# Shaping an antibody against a phosphopantetheine-binding protein

The target is a phosphopantetheine-binding protein from Sphingobacterium sp. ML3W.

Target sequence: MPDPDEGLLGTGTEYVGARNAVESLLVLIWEEVLGRSGIGIHDNFFDLGGNSLKAMELSLLVRKKIDAKIDLRKLFLHADIESLAAEIDHALWFGKADNVKTDDENKTYISV

Starting antibody Fv, numbered sequentially along each chain: VH: EVQLVQSGAEVKKPGESLKISCQAFGYKFNYNRTEWIRQMPGQGLEWIGLINSDYDRINYNENFKGQATLSADKSSSTAYLQWSSLKASDTAMYFCARPDVESGLFVSLAYWGQGTMVTVSS VL: DVVMTQTPLSLPVTPGEPASISCTSGQSLVDDFGDNRLHWYLQKPGQSPKLLIYKASNRYSGVPDRFSGSGSGTDFTLKISRVEAEDVGVYFCSQNYEAPLTFGQGTKLEIK

Folding the sequences together gives this model.
């Protein structure tokens, strides 16, 4: 019965808008880098015309506007705003990489 | 403009527990990261920890692990600080704080609640 | 933990005169972007702290230009070019380079 996987059905095809400030800022940054509008948090950066040069531009804008470093390797593996926002939030507050571990799958992190 | 409203002052006895709230109003973007800082009378500021309920992330100052518990209700934009087994030395003003994400400033604490005075005495 | 040391701890000032507060960290606060993760707050009597300066030298919105921050690495300074009566309070430096977030002991500025 798990064939209708919500994550799989929504990945890269259905519009889902930004849900928080980090995702909202990433939509704006992606619109600037890619020169388009209507970007959903499940859209694939490279399907929308992204490439290595634009990924570096994205990295610079995230650094400038959010004070966060992104791992470009993870962008090439999971190229959507939802995943990138979770990575940025993980790294966001402290200038030194924190040592709070994320889970290894699609759960980006839980701590208690 | 963004405002953080905390629950009112509390008078407690040693061994009792505490739960204080911090509710956010007036922000343009939903961002549920809340930091907790306390200030003992006549003293400096101590960071207790942070919670970002957008991503189920909690970081504690090691000095307060086992005493402080952070939680949040995303639907009401409210964060909670719980403190178990209070001691007289936990008498302090407790603040919540958030960054000014409306201006894109994620690295500093621009918005502070009014503070919740907690007095622990017999 | 990163130890933040402020001097002086008490600063009586004549109105109209300059004031200077020093903050020293136990380790460099420079992040991977070259930014100093050092911030200044003012707590006026009976009030919550409020942000004055972020990333060592940037004035937060609404902060008068008589306040300025400088320094890099481990040594930082907050200057008030001409103290006014409304500047009375306790000044804190703070770092968010490494968890836990830590504060200096505070500098109490008073009008004499």
């Amino acid at each position: 019965m798990p064939d209708p996987d919500e994550g799989l059905l929504g990945t890269g095809t259905e519009y889902v808008g930004a849900r928080n400030a980090v995702e909202s800022l990433l939509v704006l940054i992606w619109e600037e880098v890619l020169g388009r509008s209507g970007i959903g948090i499940h859209d694939n950066f490279f399907d929308l015309g992204g490439n290595s040069l634009k990924a570096m531009e994205l990295s610079l804008l995230v650094r400038k506007k959010i004070d966060a470093k992104i791992d470009l390797r993870k962008l090439f593996l999971h190229a959507d705003i939802e995943s990138l926002a979770a990575e940025i939030d993980h790294a966001l507050w402290f200038g030194k990489a924190d040592n709070v571990k994320t889970d290894d799958e699609n759960k980006t992190y839980i701590s208690v | 403009e963004v405002q953080l409203v905390q629950s009112g002052a509390e008078v407690k006895k040693p061994g009792e527990s505490l739960k204080i709230s911090c509710q956010a109003f007036g922000y343009k973007f939903n961002y549920n990261r809340t930091e907790w800082i306390r200030q003992m009378p006549g003293q400096g500021l101590e960071w207790i920890g942070l919670i970002n309920s957008d991503y189920d992330r909690i970081n504690y100052n090691e000095n307060f692990k086992g005493q402080a518990t952070l939680s949040a209700d995303k639907s009401s934009s409210t964060a909670y600080l719980q403190w178990s087994s209070l001691k007289a030395s936990d008498t302090a003003m407790y603040f919540c704080a958030r960054p000014d994400v409306e201006s894109g400033l994620f690295v500093s604490l621009a918005y502070w609640g009014q503070g919740t005075m907690v007095t622990v005495s017999s | 933990d990163v130890v933040m040391t402020q001097t002086p701890l008490s600063l009586p000032v004549t109105p109209g005169e300059p004031a200077s507060i020093s903050c020293t960290s136990g380790q460099s606060l420079v992040d991977d972007f070259g930014d100093n993760r050092l911030h200044w707050y003012l707590q006026k009597p009976g009030q919550s702290p409020k942000l004055l300066i972020y990333k060592a030298s940037n004035r937060y919105s609404g902060v008068p230009d008589r306040f300025s921050g400088s320094g890099s690495g481990t040594d930082f300074t907050l200057k008030i070019s001409r103290v006014e009566a409304e500047d009375v309070g306790v000044y804190f430096c703070s770092q968010n380079y490494e968890a836990p977030l830590t504060f200096g002991q505070g500098t109490k500025l008073e009008i004499k």

Every structure and outcome here is a computer prediction, not a laboratory measurement.

## 1. Aromatics on both chains

Heavy Tyr31 touches target Ala21, light Tyr97 makes backbone hydrogen bonds with target Gly95 and Lys96, and light Leu101 meets target Phe94. What happens with heavy Y31F, light Y97W and light L101Y?

The set is predicted to be harmless, and the starting design remains the running best. Heavy Phe31 keeps its contact, but light Trp97 loses steady contact and light Tyr101 only grazes its partner. The pose shifts, and new heavy-chain contacts may compensate.

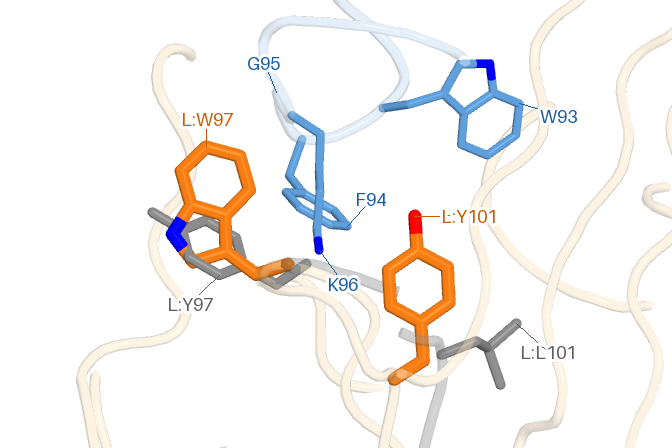
Light Y97W and L101Y beside target Trp93 to Lys96, with old side chains gray, new ones orange and target residues blue. Throughout, dashed lines are the polar contacts of just the one model drawn; a bond that most other predictions lack is treated as absent in the text.

## 2. Around target Ala21

Heavy Phe29 and Tyr31 touch target Ala21, while heavy Tyr55 hydrogen-bonds to target Asn20 and lies against Ala85, Ala86 and Asp89. How do heavy F29Y, Y31W and Y55R fare?

This design underperforms in silico. Heavy Trp31 makes only glancing contact, and heavy Arg55 gives up most of the ring's packing while approaching target Arg19. Charge repulsion may contribute.

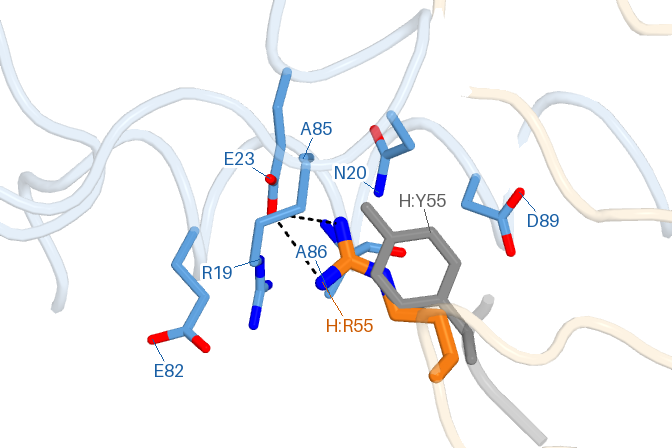
Heavy Y55R near target Arg19, Asn20, Ala86 and Asp89.

## 3. Heavy 29 and 57

Heavy Phe29 rests on target Ala21 and Ser24, and heavy Arg57 on target His90. Do heavy F29H and R57F matter?

The prediction is essentially unchanged. Heavy His29 still reaches Ala21 and heavy Phe57 still meets His90, suggesting some latitude at both positions.

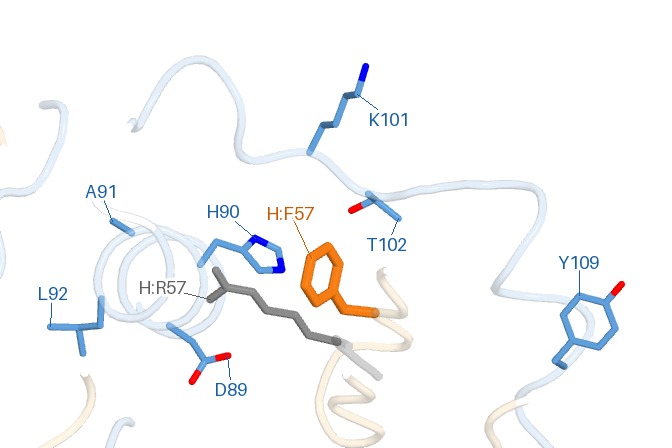
Heavy R57F near target Asp89 and His90.

## 4. Glycine in CDR-H2

Heavy Tyr55 spans target Asn20 and the Ala85–Asp89 helix, whereas heavy Ser108 has no steady contact. What follows from heavy Y55G and S108N?

The design is predicted to bind far worse, and no reliable pose emerges. Glycine removes the packing surface and loosens the loop, a plausible cause, though the second substitution may share responsibility.

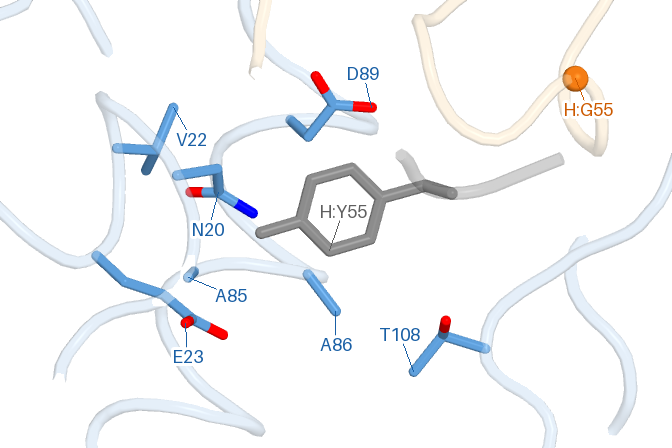
Heavy Y55G, laid onto the earlier design's pose, near target Asn20, Ala85, Ala86 and Asp89.

## 5. Three hydrophobic replacements

Heavy Tyr55 hydrogen-bonds to target Asn20, heavy Leu109 has no steady partner, and light Arg37 touches target Gly95. What about heavy Y55F, heavy L109W and light R37L?

They come out level with the running best. Heavy Phe55 loses the hydrogen bond but keeps the packing, so the hydroxyl appears dispensable. Light Leu37 retains Gly95, and heavy Trp109 finds no partner.

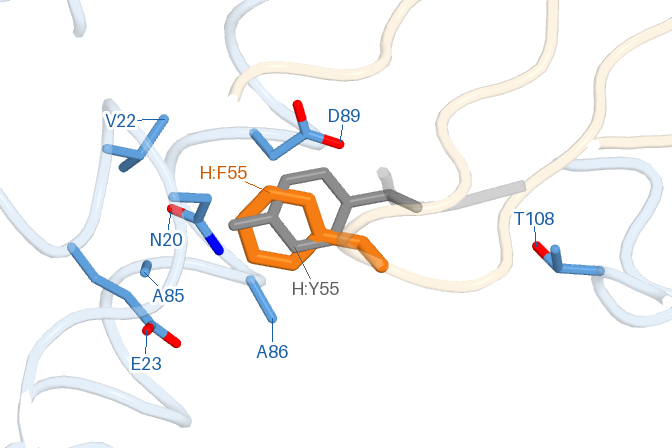
Heavy Y55F among target Asn20, Val22, Ala85, Ala86 and Asp89.

## 6. Threonine in CDR-H2

Heavy Leu50 packs against target Trp93, heavy Tyr55 covers target Ala85, Ala86 and Asp89, and heavy Leu109 lacks steady contact. Where do heavy L50F, Y55T and L109H lead?

A much weaker binder is expected, with no dependable pose to inspect. Threonine may be too short to replace the ring, or phenylalanine may crowd Trp93.

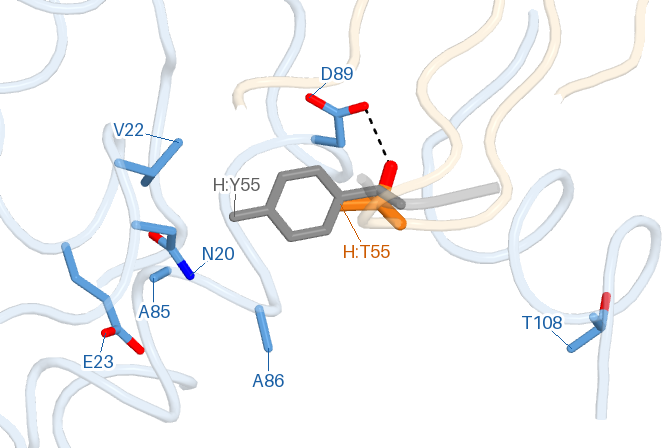
Heavy Y55T near target Asn20, Ala85, Ala86 and Asp89.

## 7. Heavy 55 and light 37

Heavy Tyr55 still bonds to target Asn20, and light Arg37 touches target Gly95. What does pairing heavy Y55F with light R37Y do?

The pair outperforms in silico and becomes the running best. Heavy Phe55 preserves the packing, while light Tyr37 keeps Gly95 and hydrogen-bonds to target Lys69. That bond may help, although neither substitution is tested alone.

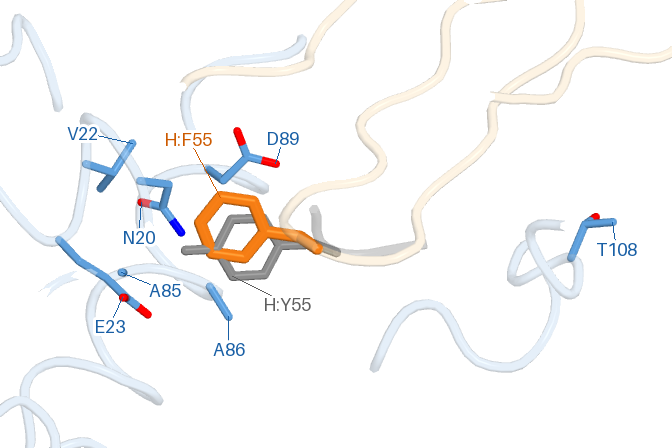
Heavy Y55F beside target Asn20, Ala85, Ala86 and Asp89.

## 8. Two reversals and an aspartate

Heavy Asn52 hydrogen-bonds to target Asp89, heavy Phe55 packs beside it, and light Tyr37 bonds to target Lys69. How do heavy N52D, heavy F55Y and light Y37R compare?

The prediction hardly moves, and design 7 stays. Heavy Asp52 faces Asp89's like charge but gains packing on target Trp93. Heavy Tyr55 regains its bond to target Asn20, while the bond to Lys69 disappears. The contacts do not clearly explain the tie.

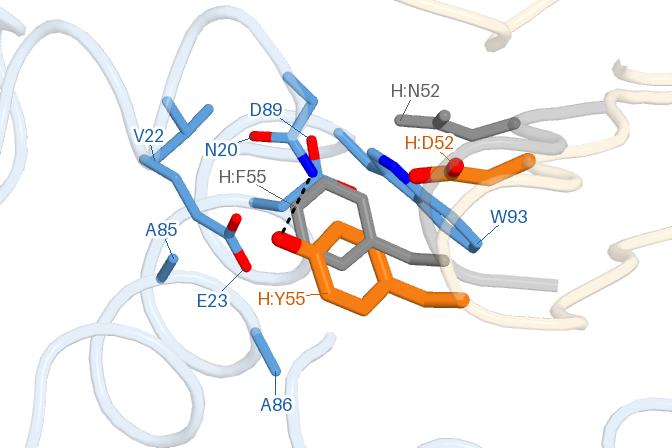
Heavy F55Y and N52D near target Asn20, Asp89 and Trp93.

## 9. Proline in CDR-H2

Heavy Ile58 brushes target Trp93, and light Tyr97 holds target Gly95 and Lys96. What comes of heavy I58P and light Y97F?

The design comes out far behind in the prediction. Light Phe97 keeps its contacts, but heavy Pro58 has none, and neighboring heavy Arg57 loses target His90 and Trp93. Proline's constrained backbone may distort the loop.

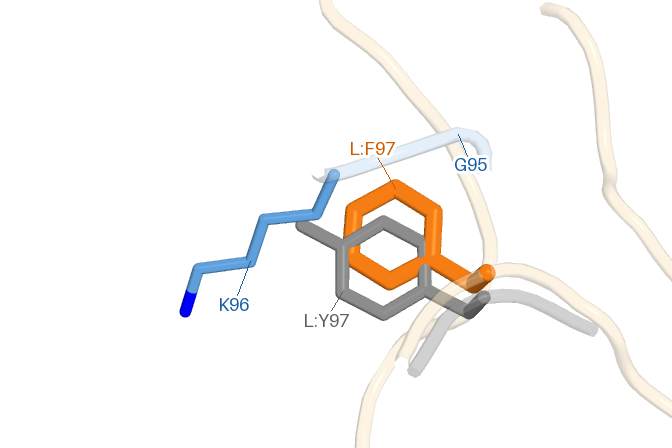
Light Y97F beside target Gly95 and Lys96.

## 10. Charges in CDR-H2

Heavy Ser53 has no steady contact, and heavy Asp54 touches target Asn20. How does the interface respond to heavy S53K and D54S?

It is predicted to bind worse. Neither new residue engages the target, and the pose shifts, breaking heavy Asn30's bonds to target Arg19 and Ala21. A more positive loop may suit the Arg19 neighborhood poorly.

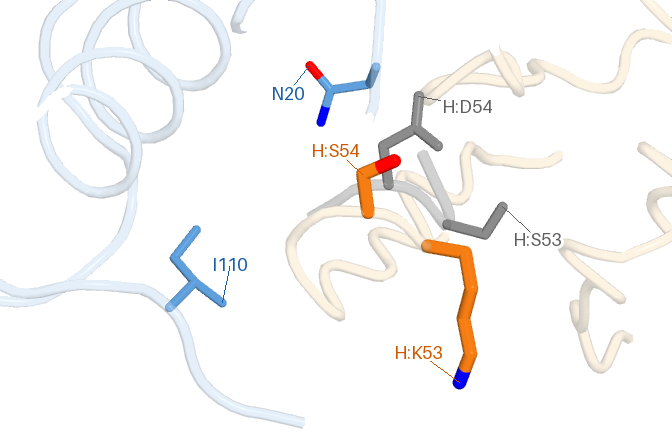
Heavy D54S and S53K with target Asn20 and Ile110.

## 11. Charges for rings

Heavy Phe55 lies against target Asn20, Ala85, Ala86 and Asp89, and light Phe33 against target Arg63 and Lys69. What is the effect of heavy F55R and light F33D?

The exchange is predicted to be harmful. Heavy Arg55 forms a salt bridge with Asp89, and light Asp33 with Arg63 and Lys69, but the pose moves and ring packing is lost. Exposed ion pairs, which compete with water, may be poor compensation.

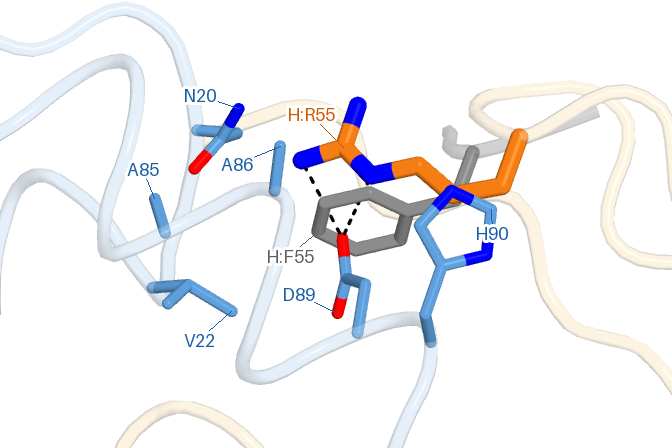
Heavy F55R near target Asn20, Ala86 and Asp89.

## 12. Hydrophobic shapes

Heavy Phe55 covers the target's Ala85–Asp89 helix, heavy Ile58 skims target Trp93, and light Phe33 touches target Arg63 and Lys69. What if we make heavy F55L, heavy I58M and light F33W?

This design underperforms badly in silico. In a shifted pose, heavy Leu55 retains only Asp89, heavy Met58 still skims Trp93, and light Trp33 trades Lys69 for target Leu60. Position 55 may need a flat ring beyond mere hydrophobicity.

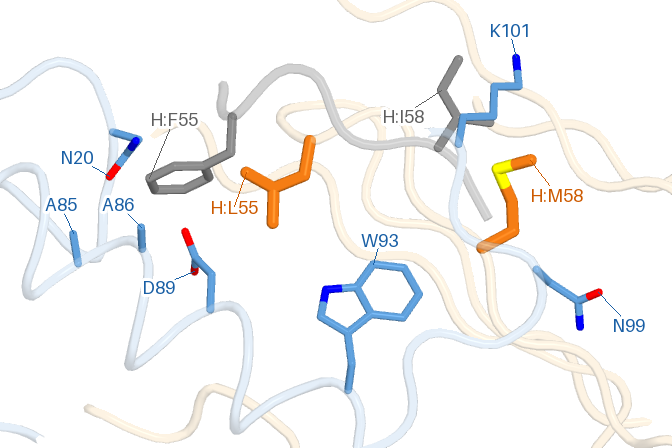
Heavy F55L and I58M near target Ala86, Asp89 and Trp93.

## 13. Neighbors in CDR-H1

Heavy Phe29 touches target Ala21 and Ser24, while heavy Asn30 hydrogen-bonds to the backbone of target Arg19 and Ala21. Where do heavy F29V and N30E leave us?

A stronger binder is expected, and both substitutions carry forward. Each position keeps only Ala21, but the pose shifts: heavy Tyr31 packs against target Asp89, and heavy Arg57 forms a salt bridge with target Glu87. The benefit may lie in this repositioning.

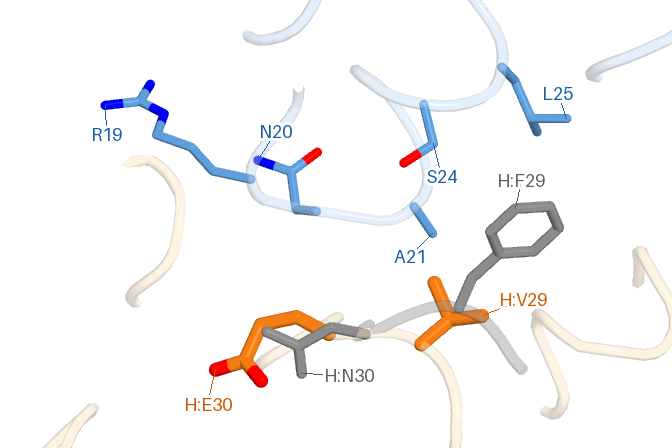
Heavy N30E and F29V near target Arg19, Ala21 and Ser24.

## 14. Heavy 31 and light 32

Heavy Tyr31 now touches target Ala21 and Val22 and hydrogen-bonds to Asp89; light Asp32 pairs with target Lys69. What do heavy Y31S and light D32I bring?

They are predicted to be very harmful. Neither replacement holds a steady contact, and the pose moves. Serine is probably too short to span the helices, and isoleucine cannot form a salt bridge.

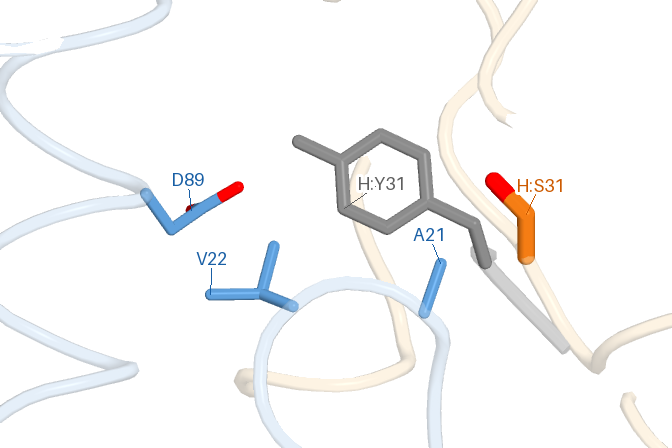
Heavy Y31S near target Ala21, Val22 and Asp89.

## 15. Across the heavy loops

Heavy Glu30 shares a backbone bond with target Ala21, heavy Ile58 grazes target Trp93, and heavy Val107 just reaches target Asp67 and Leu92. How do heavy E30D, I58S and V107R perform?

They come out ahead in the prediction, giving a new running best. Heavy Asp30 keeps its bond, and heavy Ser58 remains peripheral as the pose shifts. Heavy Arg107 forms a salt bridge with Asp67 and hydrogen-bonds to the target backbone at Asp67, Ala91, Leu92 and Phe94. Arginine suits such clustered carbonyls, so it is the likeliest contributor, despite target Lys69's positive charge nearby.

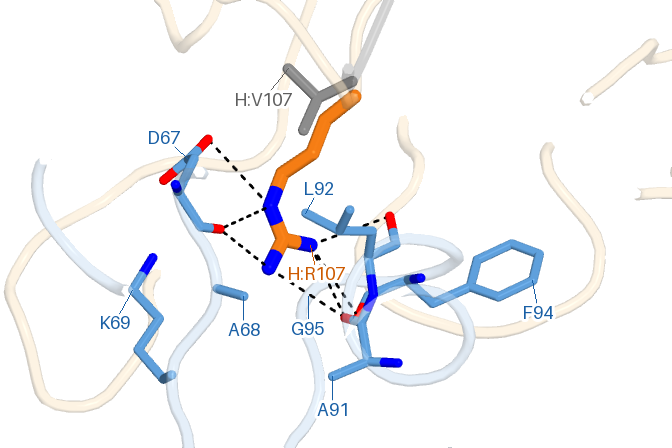
Heavy V107R among target Asp67, Lys69, Ala91, Leu92 and Phe94.

## 16. Heavy 29 and 50

Heavy Val29 rests on target Ala21, and heavy Leu50 on target Trp93. What happens with heavy V29G and L50F?

Predicted binding is far worse. Heavy Gly29 scarcely reaches Ala21; heavy Phe50 keeps Trp93, but the pose shifts and heavy Arg57 loses that residue. Both designs containing L50F fare poorly, hinting at crowding, though glycine could also loosen CDR-H1.

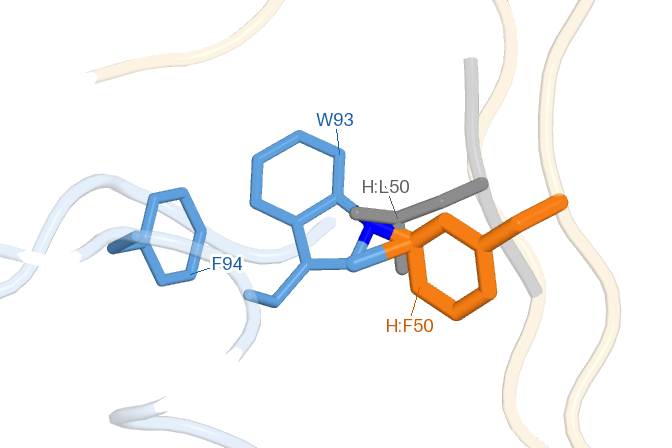
Heavy L50F beside target Trp93 and Phe94.

## What this target wants

Design 15 is the overall best and is predicted to bind far better than the start. It carries heavy F29V, N30D, Y55F, I58S and V107R, plus light R37Y.

Final sequence: VH: EVQLVQSGAEVKKPGESLKISCQAFGYKVDYNRTEWIRQMPGQGLEWIGLINSDFDRSNYNENFKGQATLSADKSSSTAYLQWSSLKASDTAMYFCARPDVESGLFRSLAYWGQGTMVTVSS VL: DVVMTQTPLSLPVTPGEPASISCTSGQSLVDDFGDNYLHWYLQKPGQSPKLLIYKASNRYSGVPDRFSGSGSGTDFTLKISRVEAEDVGVYFCSQNYEAPLTFGQGTKLEIK

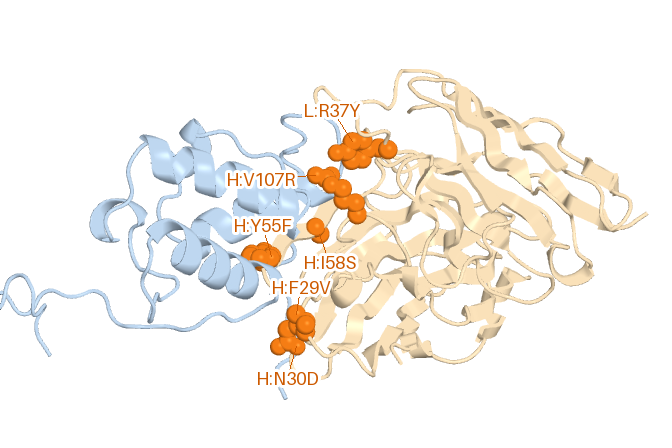
The final complex, with the target pale blue, the binder pale orange and side chains that differ from the start as orange spheres.

The predictions favor phenylalanine or tyrosine at heavy 55 against target Ala85, Ala86 and Asp89, and tyrosine at heavy 31 spanning target Ala21, Val22 and Asp89. Valine at heavy 29 and an acidic residue at heavy 30 suit the Ala21 edge. In CDR-H3, heavy Phe106 packs against target Leu25, Ile66 and Leu92, and arginine at heavy 107 complements Asp67 and nearby backbone carbonyls.

The favored design also keeps heavy Leu50 against target Trp93, light Phe33, Tyr37 and acidic CDR-L1 residues around target Lys69, and CDR-L3 backbone bonds to target Gly95 and Lys96.

Although no substitution is tested alone, the predictions argue against nonaromatic residues at heavy 55, serine or tryptophan at heavy 31, glycine at heavy 29, phenylalanine at heavy 50, proline at heavy 58, and trading ring packing for salt bridges.